Interviewer: A tyrosine on one of the target's helices stands out at this site, beside a patch of nonpolar strand residues. The target is a VRR-NUC domain-containing protein from Selenomonadaceae, and the binder is a 93-residue minibinder.

The target sequence is: MTDILEKEIEKKLKARLEKSGCLVLKFVSPGNAGVPDRLIITPSGRMCFVELKRPGGKLRPLQKLWRGKLRRYQVEYFKVENEIEIEKVLEWTKKEGDAK

The starting binder is: SSEEEQEELLRIAQRLRDKKKRPLRRRIRRADFSSRVSRMLYRVAENKSSRLLRNVKRLIKEGASQKEIEKLIKEVFDLLKLVVETVAEQVRQ

Co-folded model of the target and the binder:
């Protein structure tokens, strides 16, 4: 069962992102361990991935590998464990186009 | 560019349109995605294709091997395929 704090963080992130017009999707890839928890797509066609963690939670080794892979493709990755990271994701969604 | 991803989406849509006949009952909705989702996916494909092209140009300038360049292209397309599959599974009409 997901931690209550993690579930609260997830719900807040999803609600705020959907209010901005984003798709907030569970990301699953059978056979690919460590895939990020969520895929975010903005109305402008930007995408990022989110790993949800309880406060103080750490990325596991396979999750770090996915983060590195996504960064090589210049796809944004966020570890979201509190409201500070939620705000960072929201700020990112307000930018137009991919980072240059 | 994004044309390969766009062609893949068109092939999926054409397969659905090639249904043998229209049922005697009301026609089943044919769109895999809404117009909004289709525009969002198109923009994703455009954005990532432009980024991929820039990355390939950079790798060529840096002297990267053919294998390194091919690997990058394959991995980006594999990611886009997973993204489209994720949307299709969770955002249905």
């Amino acid at each position: 069962m997901t931690d209550i704090l993690e579930k609260e963080i997830e719900k807040k992130l999803k609600a705020r992102l959907e209010k901005s017009g984003c798709l907030v999707l569970k990301f699953v890839s059978p056979g690919n361990a460590g895939v990020p928890d969520r895929l975010i797509i903005t109305p402008s066609g930007r995408m990022c991935f989110v790993e949800l963690k309880r406060p103080g939670g750490k990325l596991r080794p396979l999750q770090k590998l996915w983060r590195g892979k996504l960064r090589r493709y210049q796809v944004e990755y966020f570890k979201v464990e509190n409201e500070i990271e939620i705000e960072k994701v929201l700020e990112w969604t307000k930018k137009e186009g991919d980072a240059k | 560019s994004s044309e390969e991803e766009q062609e893949e989406l068109l092939r999926i849509a054409q397969r659905l349109r090639d249904k043998k006949k229209r049922p005697l009952r009301r026609r089943i909705r044919r769109a895999d995605f809404s117009s909004r989702v289709s525009r969002m996916l198109y923009r994703v494909a455009e954005n990532k294709s432009s980024r991929l092209l820039r990355n390939v140009k950079r790798l060529i300038k840096e002297g990267a091997s053919q294998k390194e360049i091919e690997k990058l292209i394959k991995e980006v397309f594999d990611l886009l395929k997973l993204v489209v599959e994720t949307v299709a599974e969770q955002v249905r009409q």

How do they meet?

Designer: Every structure and outcome here is a prediction, with no measured affinity behind it. Binder helix 3 lies against that tyrosine, target Y73, and runs across target L25, F27, L39, M47 and F49. Binder helix 2 follows the target from I41 to M47, making hydrogen bonds to its backbone.

Interviewer: What happens with two replacements in the binder, V to A at position 44 and Q to T at position 90?

Designer: The design ranks far lower than the start. Originally, binder V44 rests on target G45 and M47, while binder Q90 touches target L25 and hydrogen-bonds to the K26 backbone. The variant has no reliable pose, and neither replacement can be blamed alone.

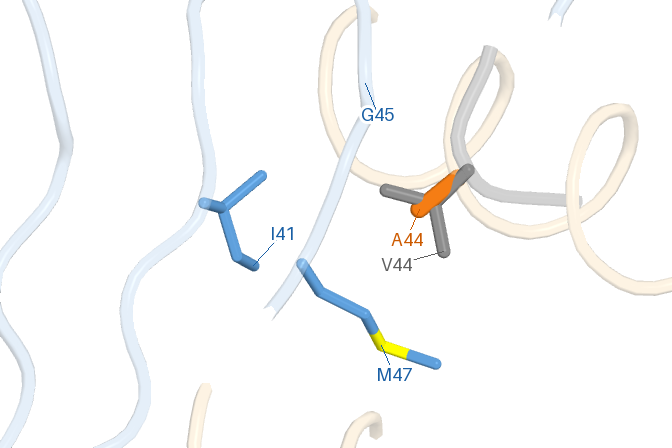
V to A at position 44, with the old side chain gray, the new one orange, and target I41, G45 and M47 blue. Dashes in these pictures mark polar contacts in a single prediction; only those that persist from model to model count as bonds in the text.

Interviewer: And V to Q at position 76?

Designer: The ranking is about the same, so the start remains the working design. Both side chains reach from helix 3 to target Y73, suggesting that this contact tolerates a longer, polar residue.

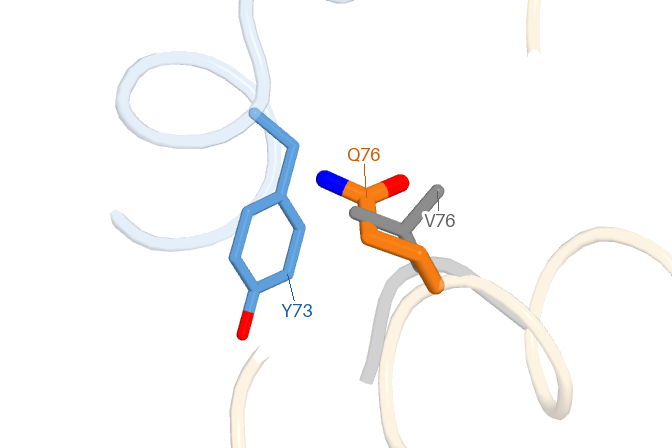
V to Q at position 76, with target Y73.

Interviewer: What about R to H at position 51 with V to R at position 83?

Designer: That is a much poorer predicted binder. Binder R51 starts against target Q74, and binder V83 against target L39 and M47. A large charged group may suit that nonpolar patch badly, but the variant cannot be placed with confidence and the two effects are not separated.

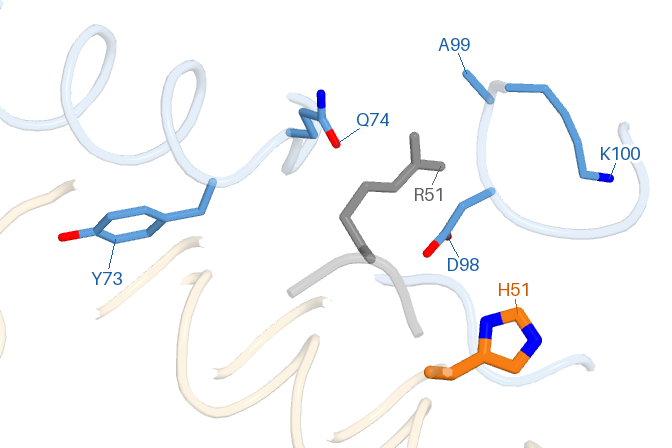
R to H at position 51, laid onto the earlier design's pose, with target Y73, Q74 and D98.

Interviewer: How does E to D at position 89 fare?

Designer: The modelled interaction is essentially unchanged, and E89 stays. Neither acid makes lasting contact with the target from this spot on helix 3.

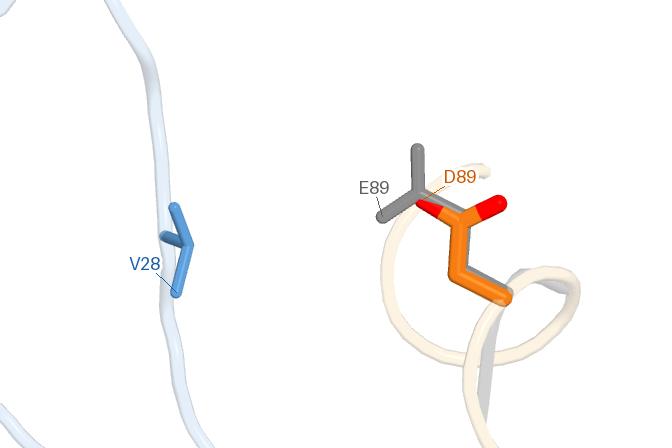
E to D at position 89, with target V28.

Interviewer: And S to A at position 38?

Designer: It ranks higher and becomes the working design. Neither residue steadily touches the target, so contacts do not explain the gain. Alanine favors helices more than serine does and may stabilize helix 2.

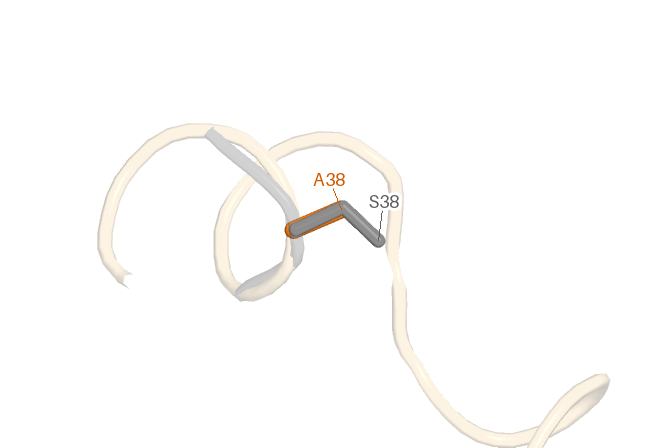
S to A at position 38, with no target residue close enough to draw.

Interviewer: What about N to H at position 55?

Designer: This is computed to be favorable, and H55 joins A38 in the working design. On helix 2, N55 only grazes target R72 and Q74, whereas histidine settles against Q74. Its ring may fill that space better, although binder L79 loses target Y73 and binder V83 loses target M47.

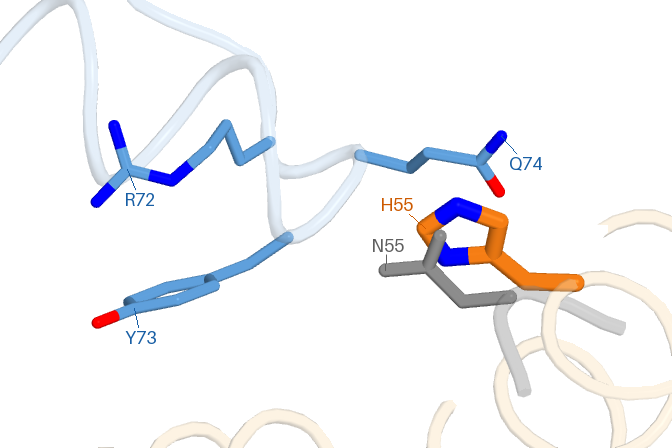
N to H at position 55, with target R72, Y73 and Q74.

Interviewer: What does R to Y at position 51 do?

Designer: The modelled interaction gets much weaker. In the working design, R51 hydrogen-bonds to the backbone of target Q74 and forms a salt bridge with target D98. Tyrosine bonds to the target R72 backbone and lies against Y73 and Q74, while binder H55 loses its contact. Binder K48 takes up a bridge to D98, but that apparently cannot make up for the arginine.

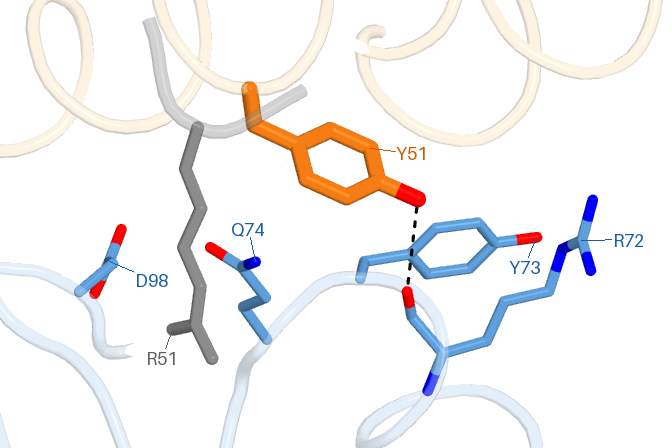
R to Y at position 51, with target R72, Y73, Q74 and D98.

Interviewer: And M to Y at position 40?

Designer: It ranks far lower. Binder M40, on helix 2, nestles among target L23, I41, T42 and P43. Tyrosine keeps these, adding target C22 and a hydrogen bond to the G21 backbone, but binder N47 loses its bonds to target S44 and G45. The rigid ring may push the helix out of position.

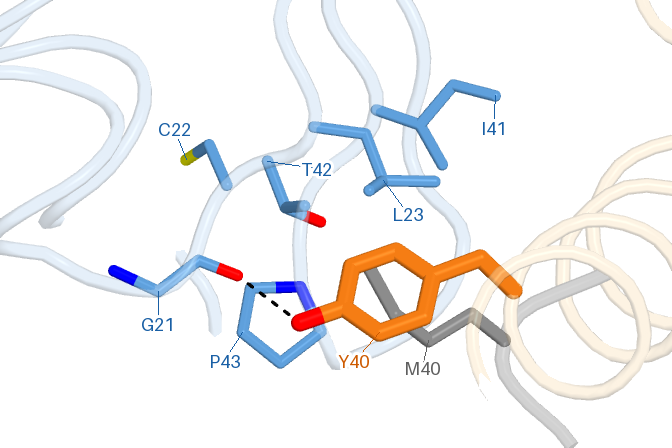
M to Y at position 40, with target G21, C22, L23, I41, T42 and P43.

Interviewer: How about M to F at position 40?

Designer: It is computed to be strongly unfavorable, with no dependable pose to inspect. Since both aromatic rings fare badly, I infer that the surface around target L23 and I41 suits the slimmer, flexible methionine.

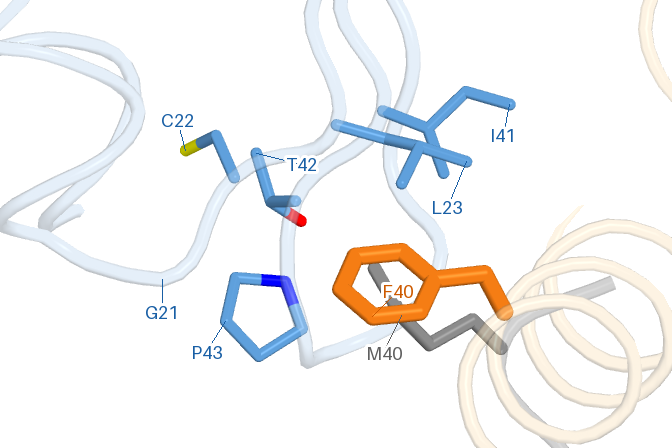
M to F at position 40, with target L23, I41, T42 and P43.

Interviewer: What comes of K to E at position 48?

Designer: A poorer predicted binder. From helix 2, K48 leans on target M47 and hydrogen-bonds to the backbone of Y73 and Q74. Glutamate keeps only the M47 contact. It cannot donate hydrogen bonds to backbone carbonyls, which probably accounts for the drop.

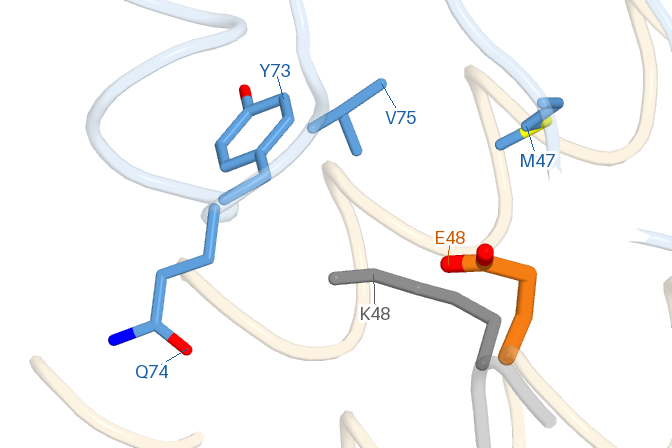
K to E at position 48, with target M47, Y73 and Q74.

Interviewer: And R to P at position 54 with L to G at position 79?

Designer: Together they rank far lower. Binder R54 only brushes target D98 and A99, and binder L79 sits against target F49; neither new residue holds a contact. Binder E75 and V76 also stop packing against target Y73, and binder T86 leaves target F27. Proline and glycine both tend to destabilize helices, so either could contribute.

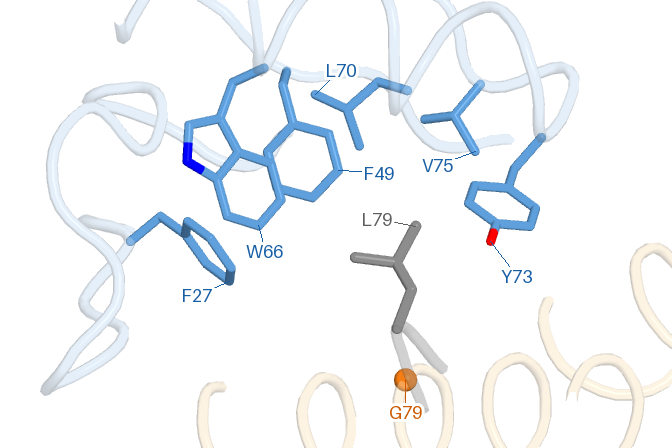
L to G at position 79, with target F27, F49, L70 and Y73.

Interviewer: What about L to I at position 79?

Designer: The modelled interaction becomes much weaker. Isoleucine meets target L70 and Y73 in place of F49. Binder E75 trades its hydrogen bond to target Y73 for a salt bridge with target K69, and binder Q90 stops packing against target K26. Branching nearer the backbone seems to alter how helix 3 sits, even though the side chain is no larger.

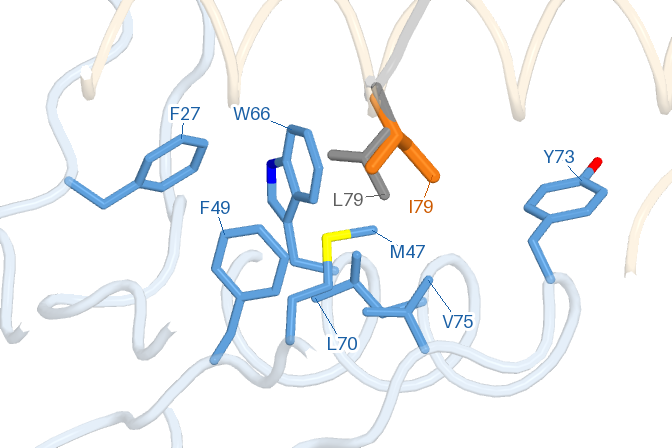
L to I at position 79, with target F49, L70 and Y73.

Interviewer: How does R to Y at position 43 fare?

Designer: It is a far poorer predicted binder. Both residues touch target S44 from helix 2, but tyrosine lacks arginine's hydrogen bond to the target P43 backbone. The salt bridge from binder R51 to target D98 also disappears, so the cost may spread along the helix.

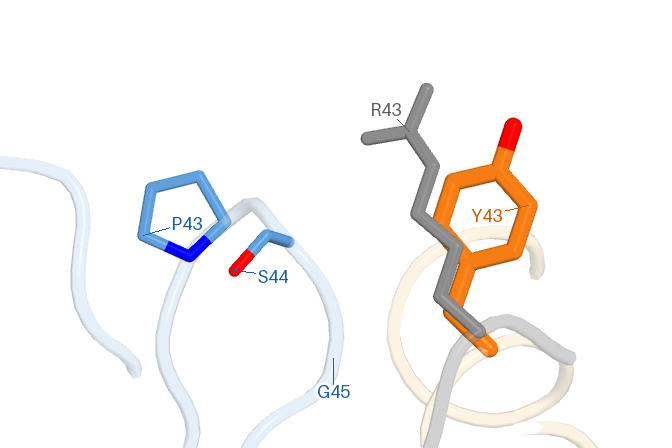
R to Y at position 43, with target P43, S44 and G45.

Interviewer: And R to L at position 36 with R to K at position 54?

Designer: That design ranks lower. Leucine cannot make the hydrogen bond from binder R36 to the target G21 backbone, and lysine loses R54's faint touch on target D98 and A99. Binder M40 also slips off target T42 and P43. Helix 2 may be less well anchored, though neither replacement is isolated.

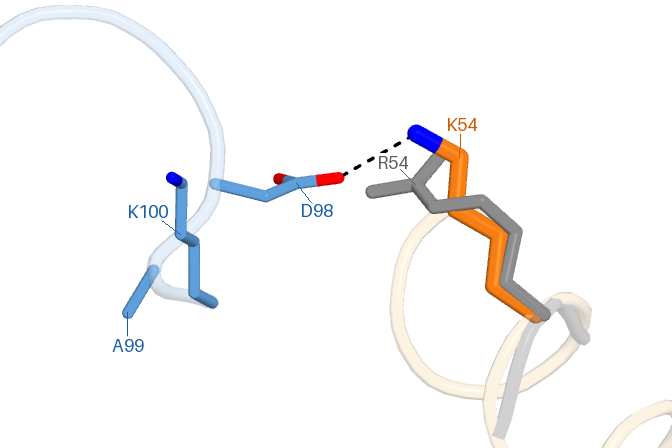
R to K at position 54, with target D98, A99 and K100.

Interviewer: What happens with N to A at position 47 and L to F at position 80?

Designer: The pair is computed to be highly unfavorable. Binder N47 hydrogen-bonds to the backbone of target S44 and G45, while alanine scarcely reaches G45. At binder position 80, both residues contact target M47. The missing bonds are a plausible cause, but phenylalanine's bulk could matter too.

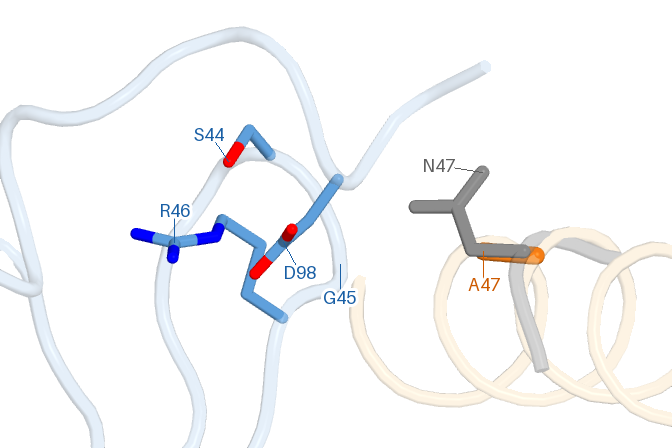
N to A at position 47, with target S44, G45 and R46.

Interviewer: And E to R at position 75?

Designer: The modelled interaction gets weaker. Arginine still lies against target Y73 but lacks glutamate's hydrogen bond to it. This suggests that the tyrosine hydroxyl prefers an acceptor here on helix 3.

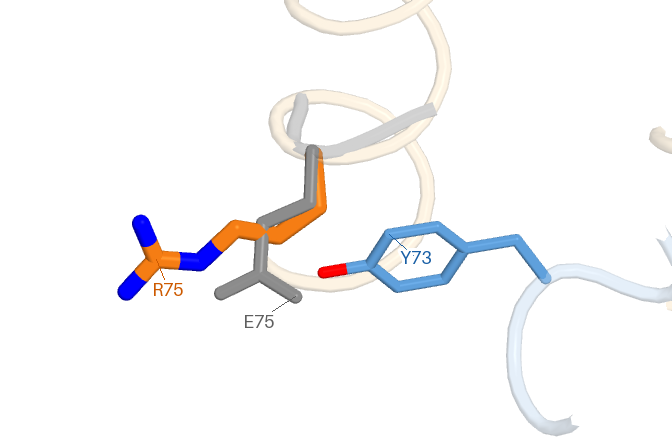
E to R at position 75, with target Y73.

Interviewer: What does K to F at position 48 do?

Designer: It ranks lower. The ring touches target M47 and V75 but cannot make lysine's backbone hydrogen bonds, and binder R51 loses its bridge to target D98. Added nonpolar contact apparently does not compensate.

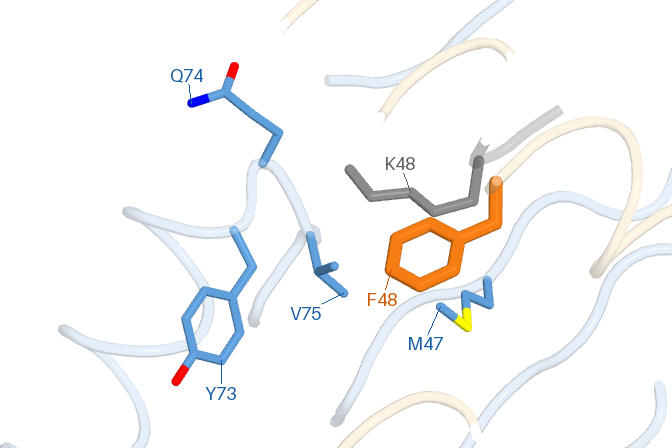
K to F at position 48, with target M47, Y73, Q74 and V75.

Interviewer: And K to N at position 48?

Designer: This is also computed to be unfavorable. Asparagine only skims target M47 and V75, and binder R51 again lets go of target D98. Glutamate, phenylalanine and asparagine all lose the bonds to target Y73 and Q74, so the position seems to need a long hydrogen-bond donor.

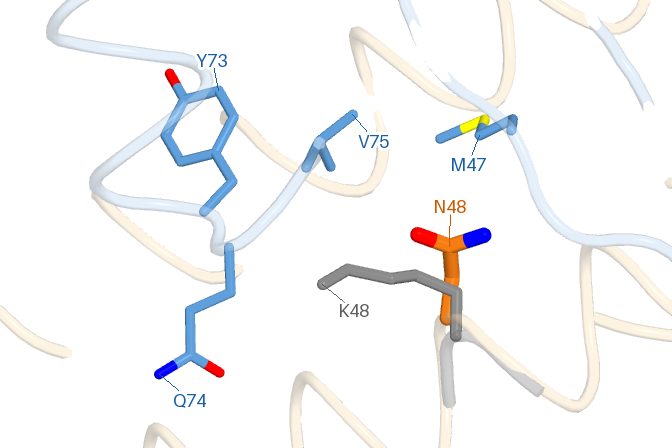
K to N at position 48, with target M47, Y73, Q74 and V75.

Interviewer: What about E to R at position 8 with Q to K at position 90?

Designer: It is a better predicted binder, and both replacements are kept. Position 8, on helix 1, has no stable target contact before or after. Binder K90 stays against target L25 but gives up glutamine's packing and hydrogen bond with target K26. Binder V83 regains target M47 as binder K48 leaves it. These contacts do not clearly explain the gain, and neither replacement can take sole credit.

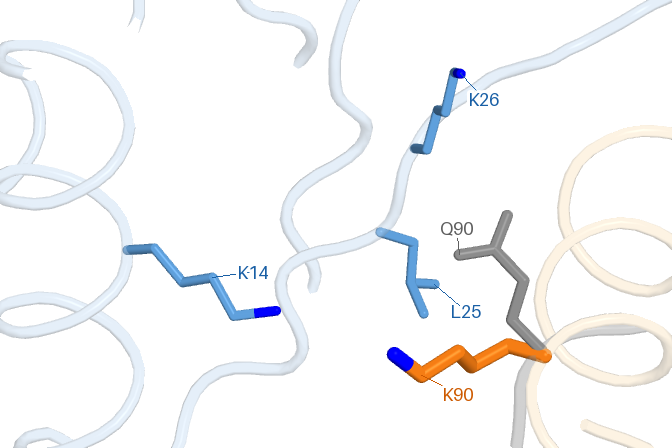
Q to K at position 90, with target K14, L25 and K26.

Interviewer: Which design comes out best overall?

Designer: The one carrying R8, A38, H55 and K90. It ranks far higher than the start, and its interface is predicted with confidence. In it, binder R54 also bridges to target D98, and binder R58 hydrogen-bonds to target Q74.

Its sequence is: SSEEEQERLLRIAQRLRDKKKRPLRRRIRRADFSSRVARMLYRVAENKSSRLLRHVKRLIKEGASQKEIEKLIKEVFDLLKLVVETVAEKVRQ

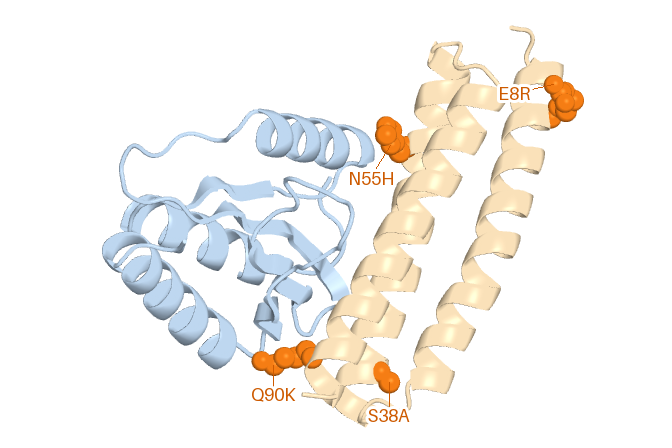
The whole final complex, with the target pale blue, the binder pale orange, and side chains that differ from the start as orange spheres.

Interviewer: So what does this target want from a binder?

Designer: On binder helix 2, the predictions favor a flexible methionine at 40 and side chains that donate hydrogen bonds to the target backbone. The evidence is clearest for R43 and K48, while that for R36 and N47 comes from paired replacements. They also favor arginine at 51 facing target D98, histidine at 55 against target Q74, and alanine at 38, off the interface.

On helix 3, they favor an acceptor at 75 for target Y73 and leucine at 79 for target F49, with binder L80, L82, V83, T86 and V87 covering the nonpolar patch. Position 76 tolerates glutamine and 89 aspartate, and lysine at 90 is favored together with arginine at 8. The predictions argue against aromatic rings at 40, 43, 48 and 51, isoleucine at 79, and charge reversal at 48 or 75. Less certainly, they disfavor a charge at 83 and helix-breaking residues in either interface helix.